Substitutions in a nanobody designed against an Actinomycetota protein

The starting design was a nanobody (VHH) modelled against a nucleotidyltransferase domain-containing protein from Actinomycetota, on a surface made of strands and loops. Every structure and every effect on binding described here was predicted by a model, and none was measured. Residues are numbered sequentially along each chain, not by an antibody scheme.

Target sequence: MTQGHTIETRREDVHVEVRLDGVVVASSGRPVLLDETGLPTRYYLPKEDVQAELRPISLRTHCPFKGDASYWTIQTEAGTHDGIAWSYEEPKEGAEDIQGLVAFFDDRAEVVVGTG

Starting nanobody: EVQLLESGGGEVQPGGSLRLSCAASGFTFSDAYMSWYRQAPGKQREWVSTIDYNGNTGYAESVKGRFTISRDNAKNTLYLQMSSLRAEDTAVYYCAKANDYGHALSESYASWGQGTLVTVKP

Computed backbone of the complex, before any changes:
Amino acid sequence: MTQGHTIETRREDVHVEVRLDGVVVASSGRPVLLDETGLPTRYYLPKEDVQAELRPISLRTHCPFKGDASYWTIQTEAGTHDGIAWSYEEPKEGAEDIQGLVAFFDDRAEVVVGTG
Amino acid sequence: EVQLLESGGGEVQPGGSLRLSCAASGFTFSDAYMSWYRQAPGKQREWVSTIDYNGNTGYAESVKGRFTISRDNAKNTLYLQMSSLRAEDTAVYYCAKANDYGHALSESYASWGQGTLVTVKP
Repeated sequence: MTQGHTIETRREDVHVEVRLDGVVVASSGRPVLLDETGLPTRYYLPKEDVQAELRPISLRTHCPFKGDASYWTIQTEAGTHDGIAWSYEEPKEGAEDIQGLVAFFDDRAEVVVGTG
Repeated sequence: EVQLLESGGGEVQPGGSLRLSCAASGFTFSDAYMSWYRQAPGKQREWVSTIDYNGNTGYAESVKGRFTISRDNAKNTLYLQMSSLRAEDTAVYYCAKANDYGHALSESYASWGQGTLVTVKP
């Protein structure tokens, strides 16, 4: 499955806001955008732009192209969002630009992208 | 074509145990990230547990210590052993195969079974 799979990172002048339960949990003007074969664009944000506490969970998964993913839980006043975000703390060669940045599952969190 | 068939749901007393199974076909099961999700009446579907191809596991906080995910690669079957069941565990439980390398918790990029109902009696 490695043949034909591409990963490209880029920066654009955009602002990303992430909401859970109607509450802003992250807001960043400096996302790294990642395009990967067969997937929508992912927005990787510096952890310091996340306003909520990121609680690590024990799950680790391995991407042959990006390395080992770590997963994070956020608790809001309305509830717990287990594994709502991921990061690559030691990404493989070719994915260095996303090291330590967090991305959110846009089918479980509201991810809003505007111009900035 | 990916096919996932859950079974093992039913009615149990509070404090009881139940083992769910998910028979899988149409892909190389031993290479897959497999998950259980559940959806209670009137609520959004929520992640329960994931097992990767190396056997690493993760659990939602609400089930940690009570549920155990496992896989049998020889039988292409995913399991969820549930114990110390509570009324809040009542839900339809879904088996899911991740279609995204390394992002086992992506619901939009997963293949889904039709679900099996678990009812914990009041």

The nanobody's third complementarity-determining region (CDR3) made most of the contacts. Its Asp100 paired with target Arg42, His103 lay against target Trp86, and Leu105 sat among target Leu59, Tyr71, Gly83 and Phe105. Further along, Glu107 and Ser108 hydrogen-bonded to target Asp107, and Tyr109 rested on target Leu39 and Pro40. Tyr33 of CDR1 and Asp52 of CDR2 met target Thr61, while framework residues Trp47, Ala60 and Glu61 gathered around target Asp82.

The mutant Asp52Lys/Tyr53His/His103Ile ranked far worse than the starting design, which remained the running best. Isoleucine could not supply the side-chain hydrogen bonds that His103 had made to target Trp86 and Tyr88, and lysine reversed the charge beside target Thr61. The model could not place this mutant reliably, and the blame could not be divided among the substitutions.

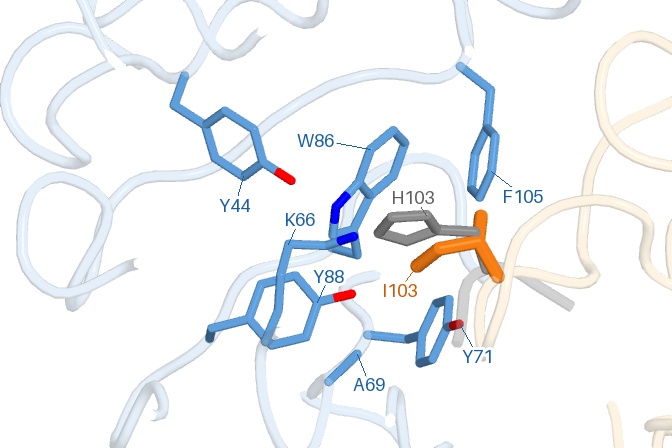
His103Ile near target Tyr71, Trp86, Tyr88 and Phe105, with the old side chain in gray, the new one in orange and target residues in blue. Here and below, any dashes link polar atoms that lie close in one sampled model; a bond that most other predictions lack is treated as absent in the text.

Asp52Ala scored far above the starting design and became the running best. Aspartate had pressed against target Thr61 without a salt bridge, whereas alanine made no lasting contact. Elsewhere, binder Glu61 gained a salt bridge to target Arg55, and the backbones of binder Thr57 and Gly102 bonded to target Ser58 and Tyr88, respectively. Burying an unpaired carboxylate is costly, so its removal may have let the surrounding surface settle.

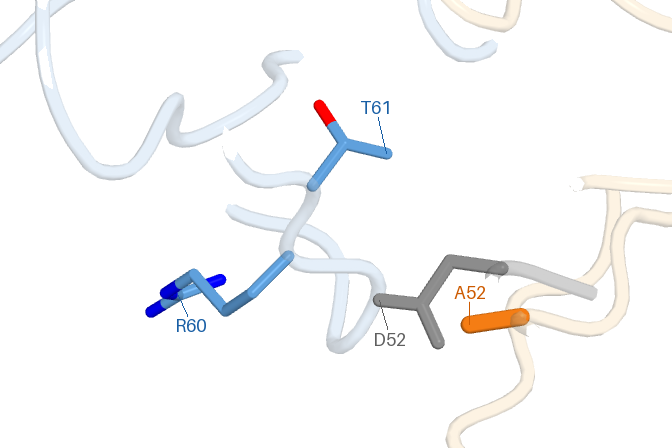
Asp52Ala beside target Arg60 and Thr61.

Tyr53Asn/Tyr101Leu/His103Phe ranked level with the running best and was not kept. Leucine gave up the packing of Tyr101 against target Cys63, Pro64 and Phe65. Phenylalanine lost the histidine's hydrogen bond to target Trp86 but lay against that residue and target Arg42. Unless the effects cancelled, neither lost interaction was essential.

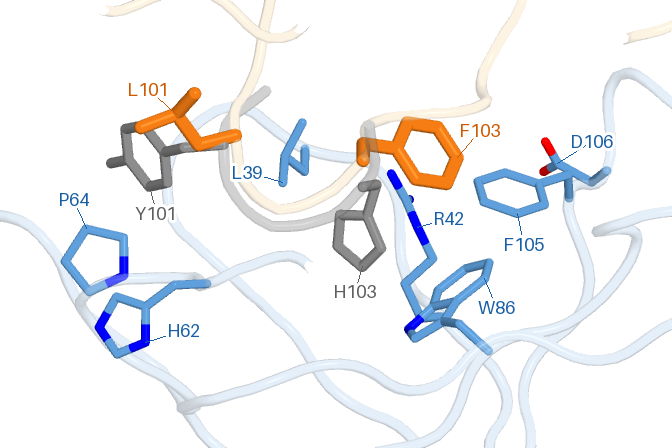
His103Phe and Tyr101Leu with target Arg42, His62, Pro64 and Trp86.

Asn54Asp/Asp100Glu/Tyr101Pro was computed to be favorable, and all three substitutions entered the running best. The longer glutamate stayed on target Leu39 and formed a salt bridge with target Arg42, which Asp100 had lacked in the preceding best. Proline only grazed target Cys63 but may have stiffened CDR3, and binder position 54 had no stable contact before or after. No one substitution could be given the credit.

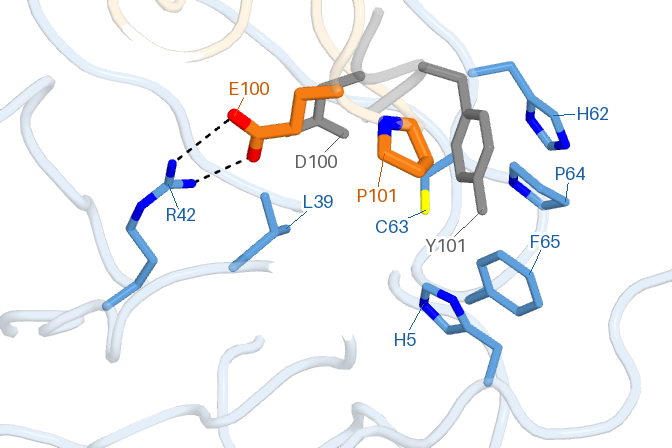
Tyr101Pro and Asp100Glu with target Leu39, Arg42, Cys63, Pro64 and Phe65.

Thr50Leu/Gly102Asn/Tyr109Ile was much less likely to bind than the running best, by the model. Leu50 still met target Leu59, and Asn102 exchanged a backbone bond to target Thr61 for contacts with target Glu36 and Cys63. Ile109 lost the tyrosine's hold on target Leu39 and Pro40, and the salt bridge of binder Glu100 disappeared. The missing aromatic ring was one plausible cause.

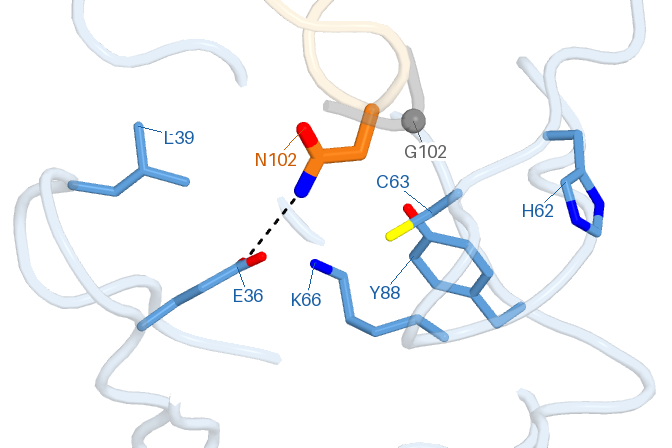
Gly102Asn among target Glu36, Cys63, Lys66 and Tyr88.

Ala104Phe/Ser106Met/Tyr109Ala scored far below the running best. Phe104 leaned on target Phe105 and lost the alanine's backbone bond to target Tyr71. Met106 left target Phe105, Ala109 left target Leu39 and Pro40, and the nanobody shifted. Adding bulk in one part of CDR3 while removing it from another may have unseated the loop.

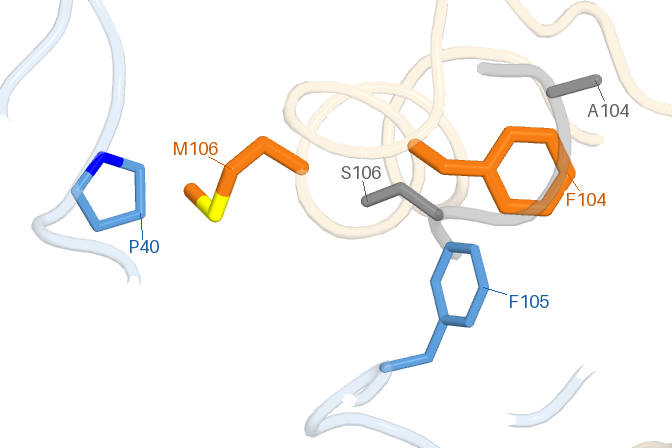
Ala104Phe and Ser106Met near target Pro40 and Phe105, with the old binder laid onto the new pose.

Leu105Met scored about the same as the running best and was not adopted. Methionine kept the leucine's contacts with target Tyr71, Gly83 and Phe105, as might be expected of a flexible, nonpolar side chain of similar volume.

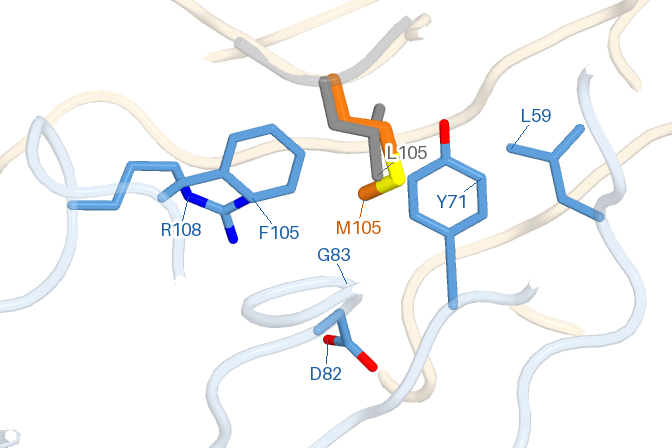
Leu105Met among target Leu59, Tyr71, Gly83 and Phe105.

Leu105Ser was computed to be strongly unfavorable. Serine lost target Tyr71 and Gly83 and only brushed target Phe105. The nanobody moved, and binder Thr57 and Glu100 lost their contacts too. This suggested that leucine anchored the wider interface in a way that a small, polar residue could not.

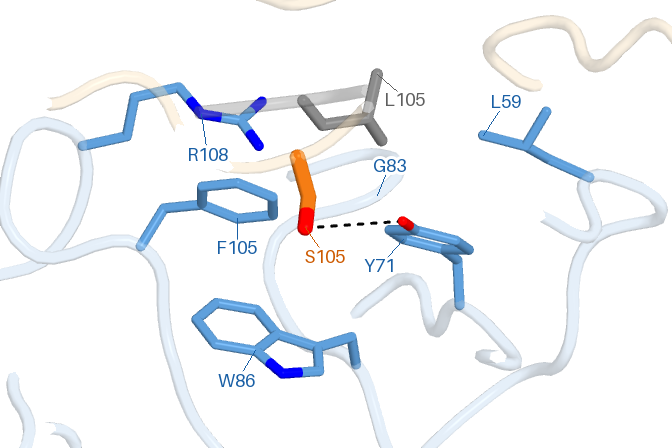
Leu105Ser with target Tyr71, Gly83, Trp86 and Phe105.

Gly102Asp left the ranking essentially unchanged, and glycine was retained. In place of the backbone bond to target Thr61, aspartate made a salt bridge to target Lys66 and a hydrogen bond to target Tyr88. It also approached the like charge of target Glu36, and binder Glu100 lost its salt bridge, so gains and losses may have balanced.

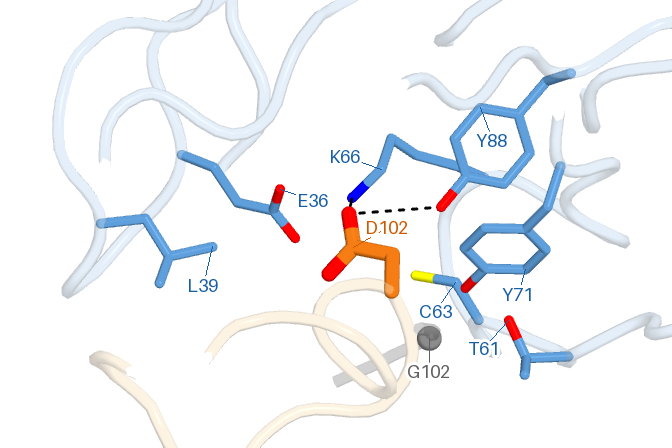
Gly102Asp near target Glu36, Thr61, Lys66 and Tyr88.

Ser106Thr was computed to be neutral and was not carried forward. Both side chains rested on target Phe105, and the added methyl group found no new partner.

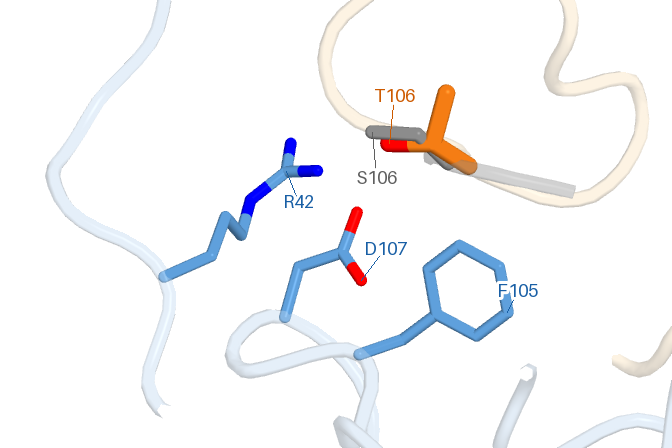
Ser106Thr beside target Arg42, Phe105 and Asp107.

Leu105Val ranked worse than the running best. Valine kept target Tyr71 and Phe105 and gained a backbone bond to target Arg108, but no longer reached target Gly83, and binder Tyr109 came off target Leu39. Together with methionine and serine, it suggested that the site needed length as well as nonpolar character.

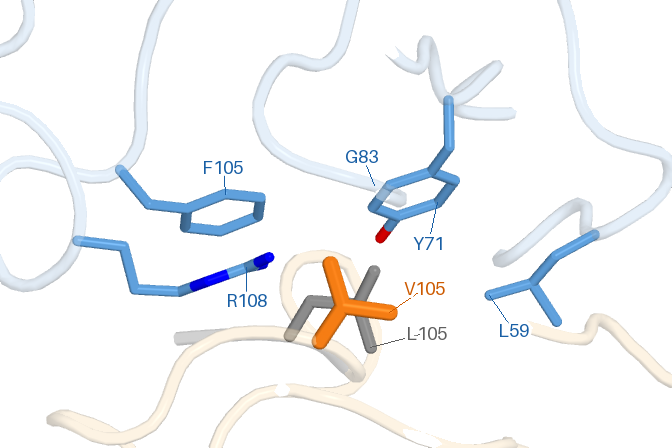
Leu105Val among target Tyr71, Gly83, Phe105 and Arg108.

By the model, Gly102Leu was about as likely to bind as the running best, which stood. The backbone bond at this position moved from target Thr61 to target Tyr71, and binder His103 replaced Glu100 against target Leu39. The loop apparently made room for a large side chain without profiting from it.

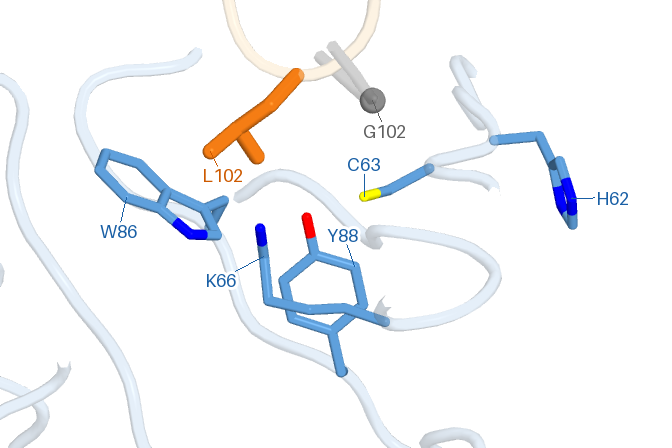
Gly102Leu near target His62, Cys63, Lys66, Trp86 and Tyr88.

Tyr33Phe/Leu105Arg/Ser108Pro ranked far worse than the running best, and no dependable complex was predicted. The substitutions removed the tyrosine hydroxyl that had bonded to the backbone of target His62, put a charge in place of the nonpolar anchor, and eliminated the serine groups able to donate hydrogen bonds to target Asp107. Any of these could have contributed.

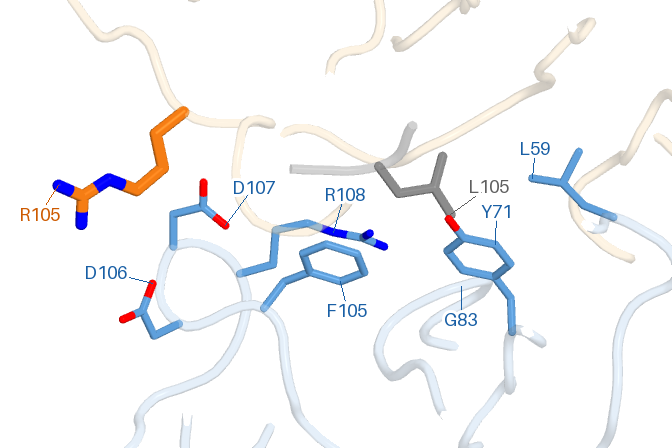
Leu105Arg near target Leu59, Tyr71, Gly83 and Phe105, with the mutant laid onto the earlier design's pose.

Glu107Arg scored on a par with the running best and was set aside. The charge reversal ended a salt bridge with target Arg108, but arginine still lay against that residue, kept the backbone bond to target Asp107 and added a bond to its main chain. The salt bridge appeared to be replaceable.

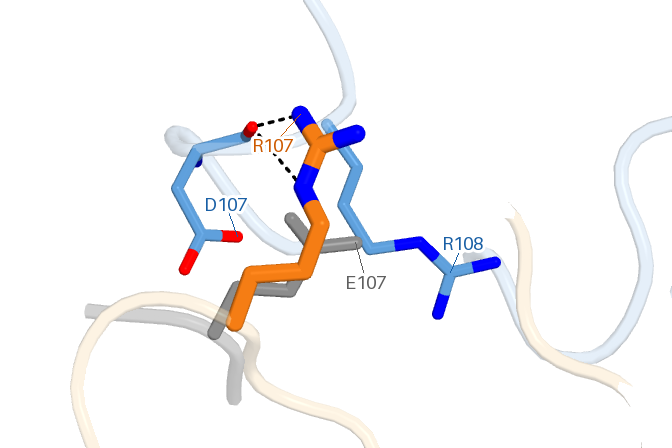
Glu107Arg beside target Asp107 and Arg108.

Glu107Gly made no appreciable difference to the ranking and was not kept. Glycine preserved only the backbone bond to target Asp107, and binder Ser108 lost its bonds to that residue. New hydrogen bonds from binder His103 to target Arg42 and from the binder Leu105 backbone to target Arg108 may have compensated.

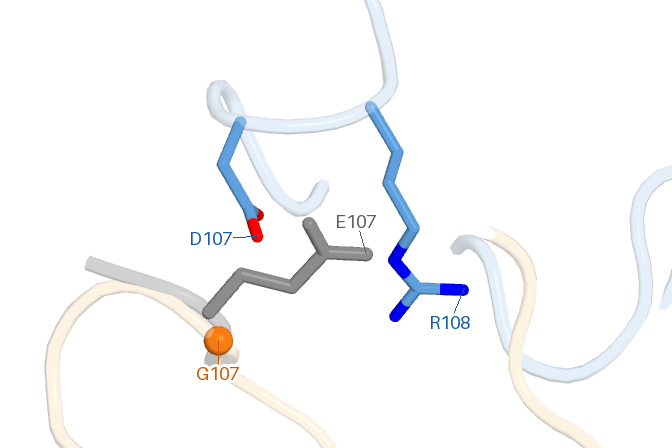
Glu107Gly with target Asp107 and Arg108.

Thr57His, in CDR2, ranked alongside the running best without replacing it. Histidine lost the backbone bond to target Ser58 and only skimmed target Ser58 and Leu59, which implied that this bond contributed little by itself.

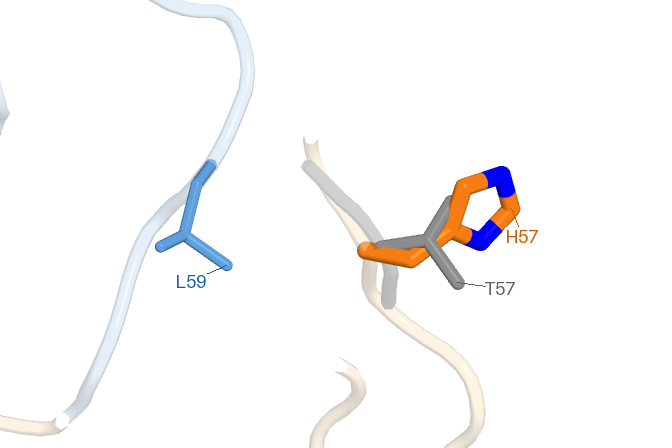
Thr57His next to target Leu59.

Glu107Pro scored above the running best and took its place. Proline lay against target Arg108 with neither the glutamate's salt bridge nor its backbone bond to target Asp107. Binder His103 moved from target Trp86 onto target Leu39 and Arg42, hydrogen-bonding to the latter, while binder Glu100 lost its salt bridge. Since arginine and glycine had been neutral here, the gain probably came from the ring's shape or rigidity more than from removal of the acid.

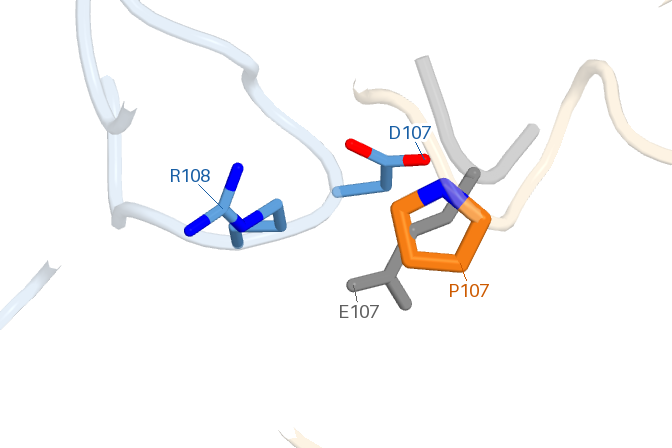
Glu107Pro beside target Asp107 and Arg108.

Tyr33His/Ala104Gln/Pro107Arg was less likely to bind than the new running best, by the model. His33 reproduced the tyrosine's contacts with target Thr61 and His62, Gln104 made only glancing contact, and Arg107 lost the proline's packing on target Arg108. The nanobody shifted, and binder Glu61 parted from target Arg55. Loss of the proline may have mattered, although it was not separated from the other changes.

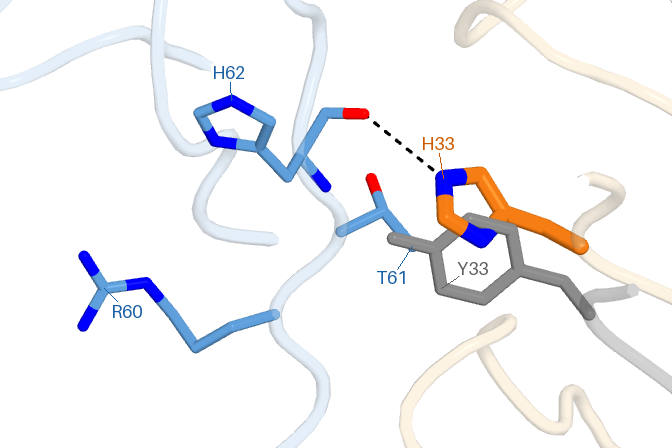
Tyr33His near target Arg60, Thr61 and His62.

Thr57Leu scored much like the running best, and threonine stayed. Leucine kept the backbone bond to target Ser58, and binder His103 regained contact with target Trp86. As with histidine, the side chain at this position seemed to matter little.

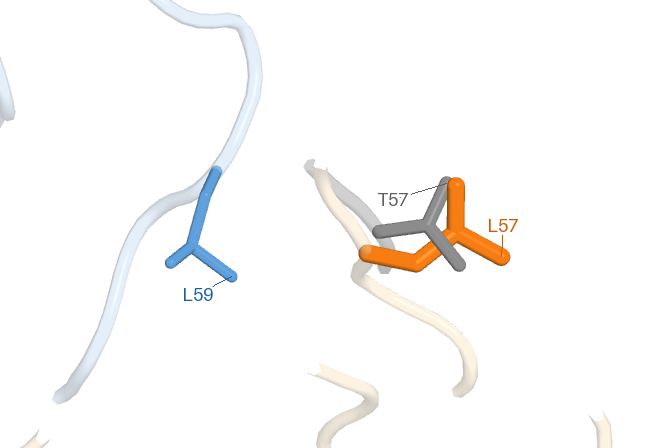
Thr57Leu next to target Leu59.

The best design overall carried Asp52Ala/Asn54Asp/Asp100Glu/Tyr101Pro/Glu107Pro. It ranked far better than the start, and its interface was predicted with confidence.

Final nanobody: EVQLLESGGGEVQPGGSLRLSCAASGFTFSDAYMSWYRQAPGKQREWVSTIAYDGNTGYAESVKGRFTISRDNAKNTLYLQMSSLRAEDTAVYYCAKANEPGHALSPSYASWGQGTLVTVKP

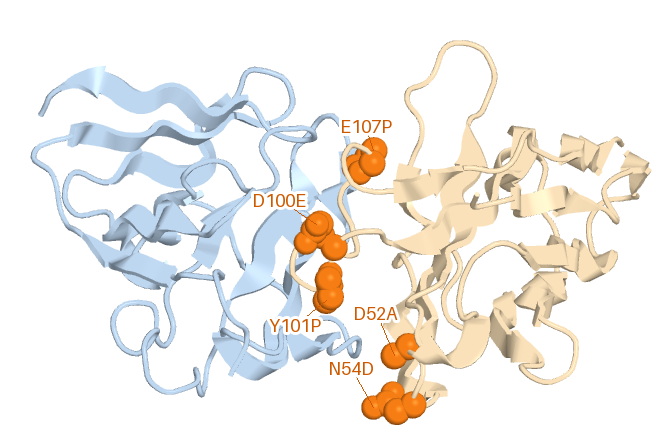
The whole final complex, with the target in pale blue, the binder in pale orange and the side chains that differ from the start as orange spheres.

Against this target, the predictions favored a long, nonpolar side chain at binder position 105, set against target Tyr71, Gly83 and Phe105. Leucine and methionine served equally, valine less well and serine far less well. They also favored alanine over aspartate at binder position 52, beside target Thr61, and proline at binder position 107, against target Arg108. Binder Asp54, Glu100 and Pro101 were favored as a group. The best design retained Tyr109 on target Leu39, Ser108 bonded to target Asp107 and a ring at position 103 against target Arg42, although the evidence for these came only from combined substitutions. Binder Tyr33, Thr50 and the framework residues around target Asp82 supported the rest of the interface.

Binder positions 57 and 102 tolerated varied side chains, position 106 accepted threonine, and making or breaking an individual salt bridge often left the ranking unchanged. What the predictions argued against was a short or polar residue at binder position 105, an unpaired acid at 52 and, less certainly, added bulk at 104 or loss of the aromatic ring at 109.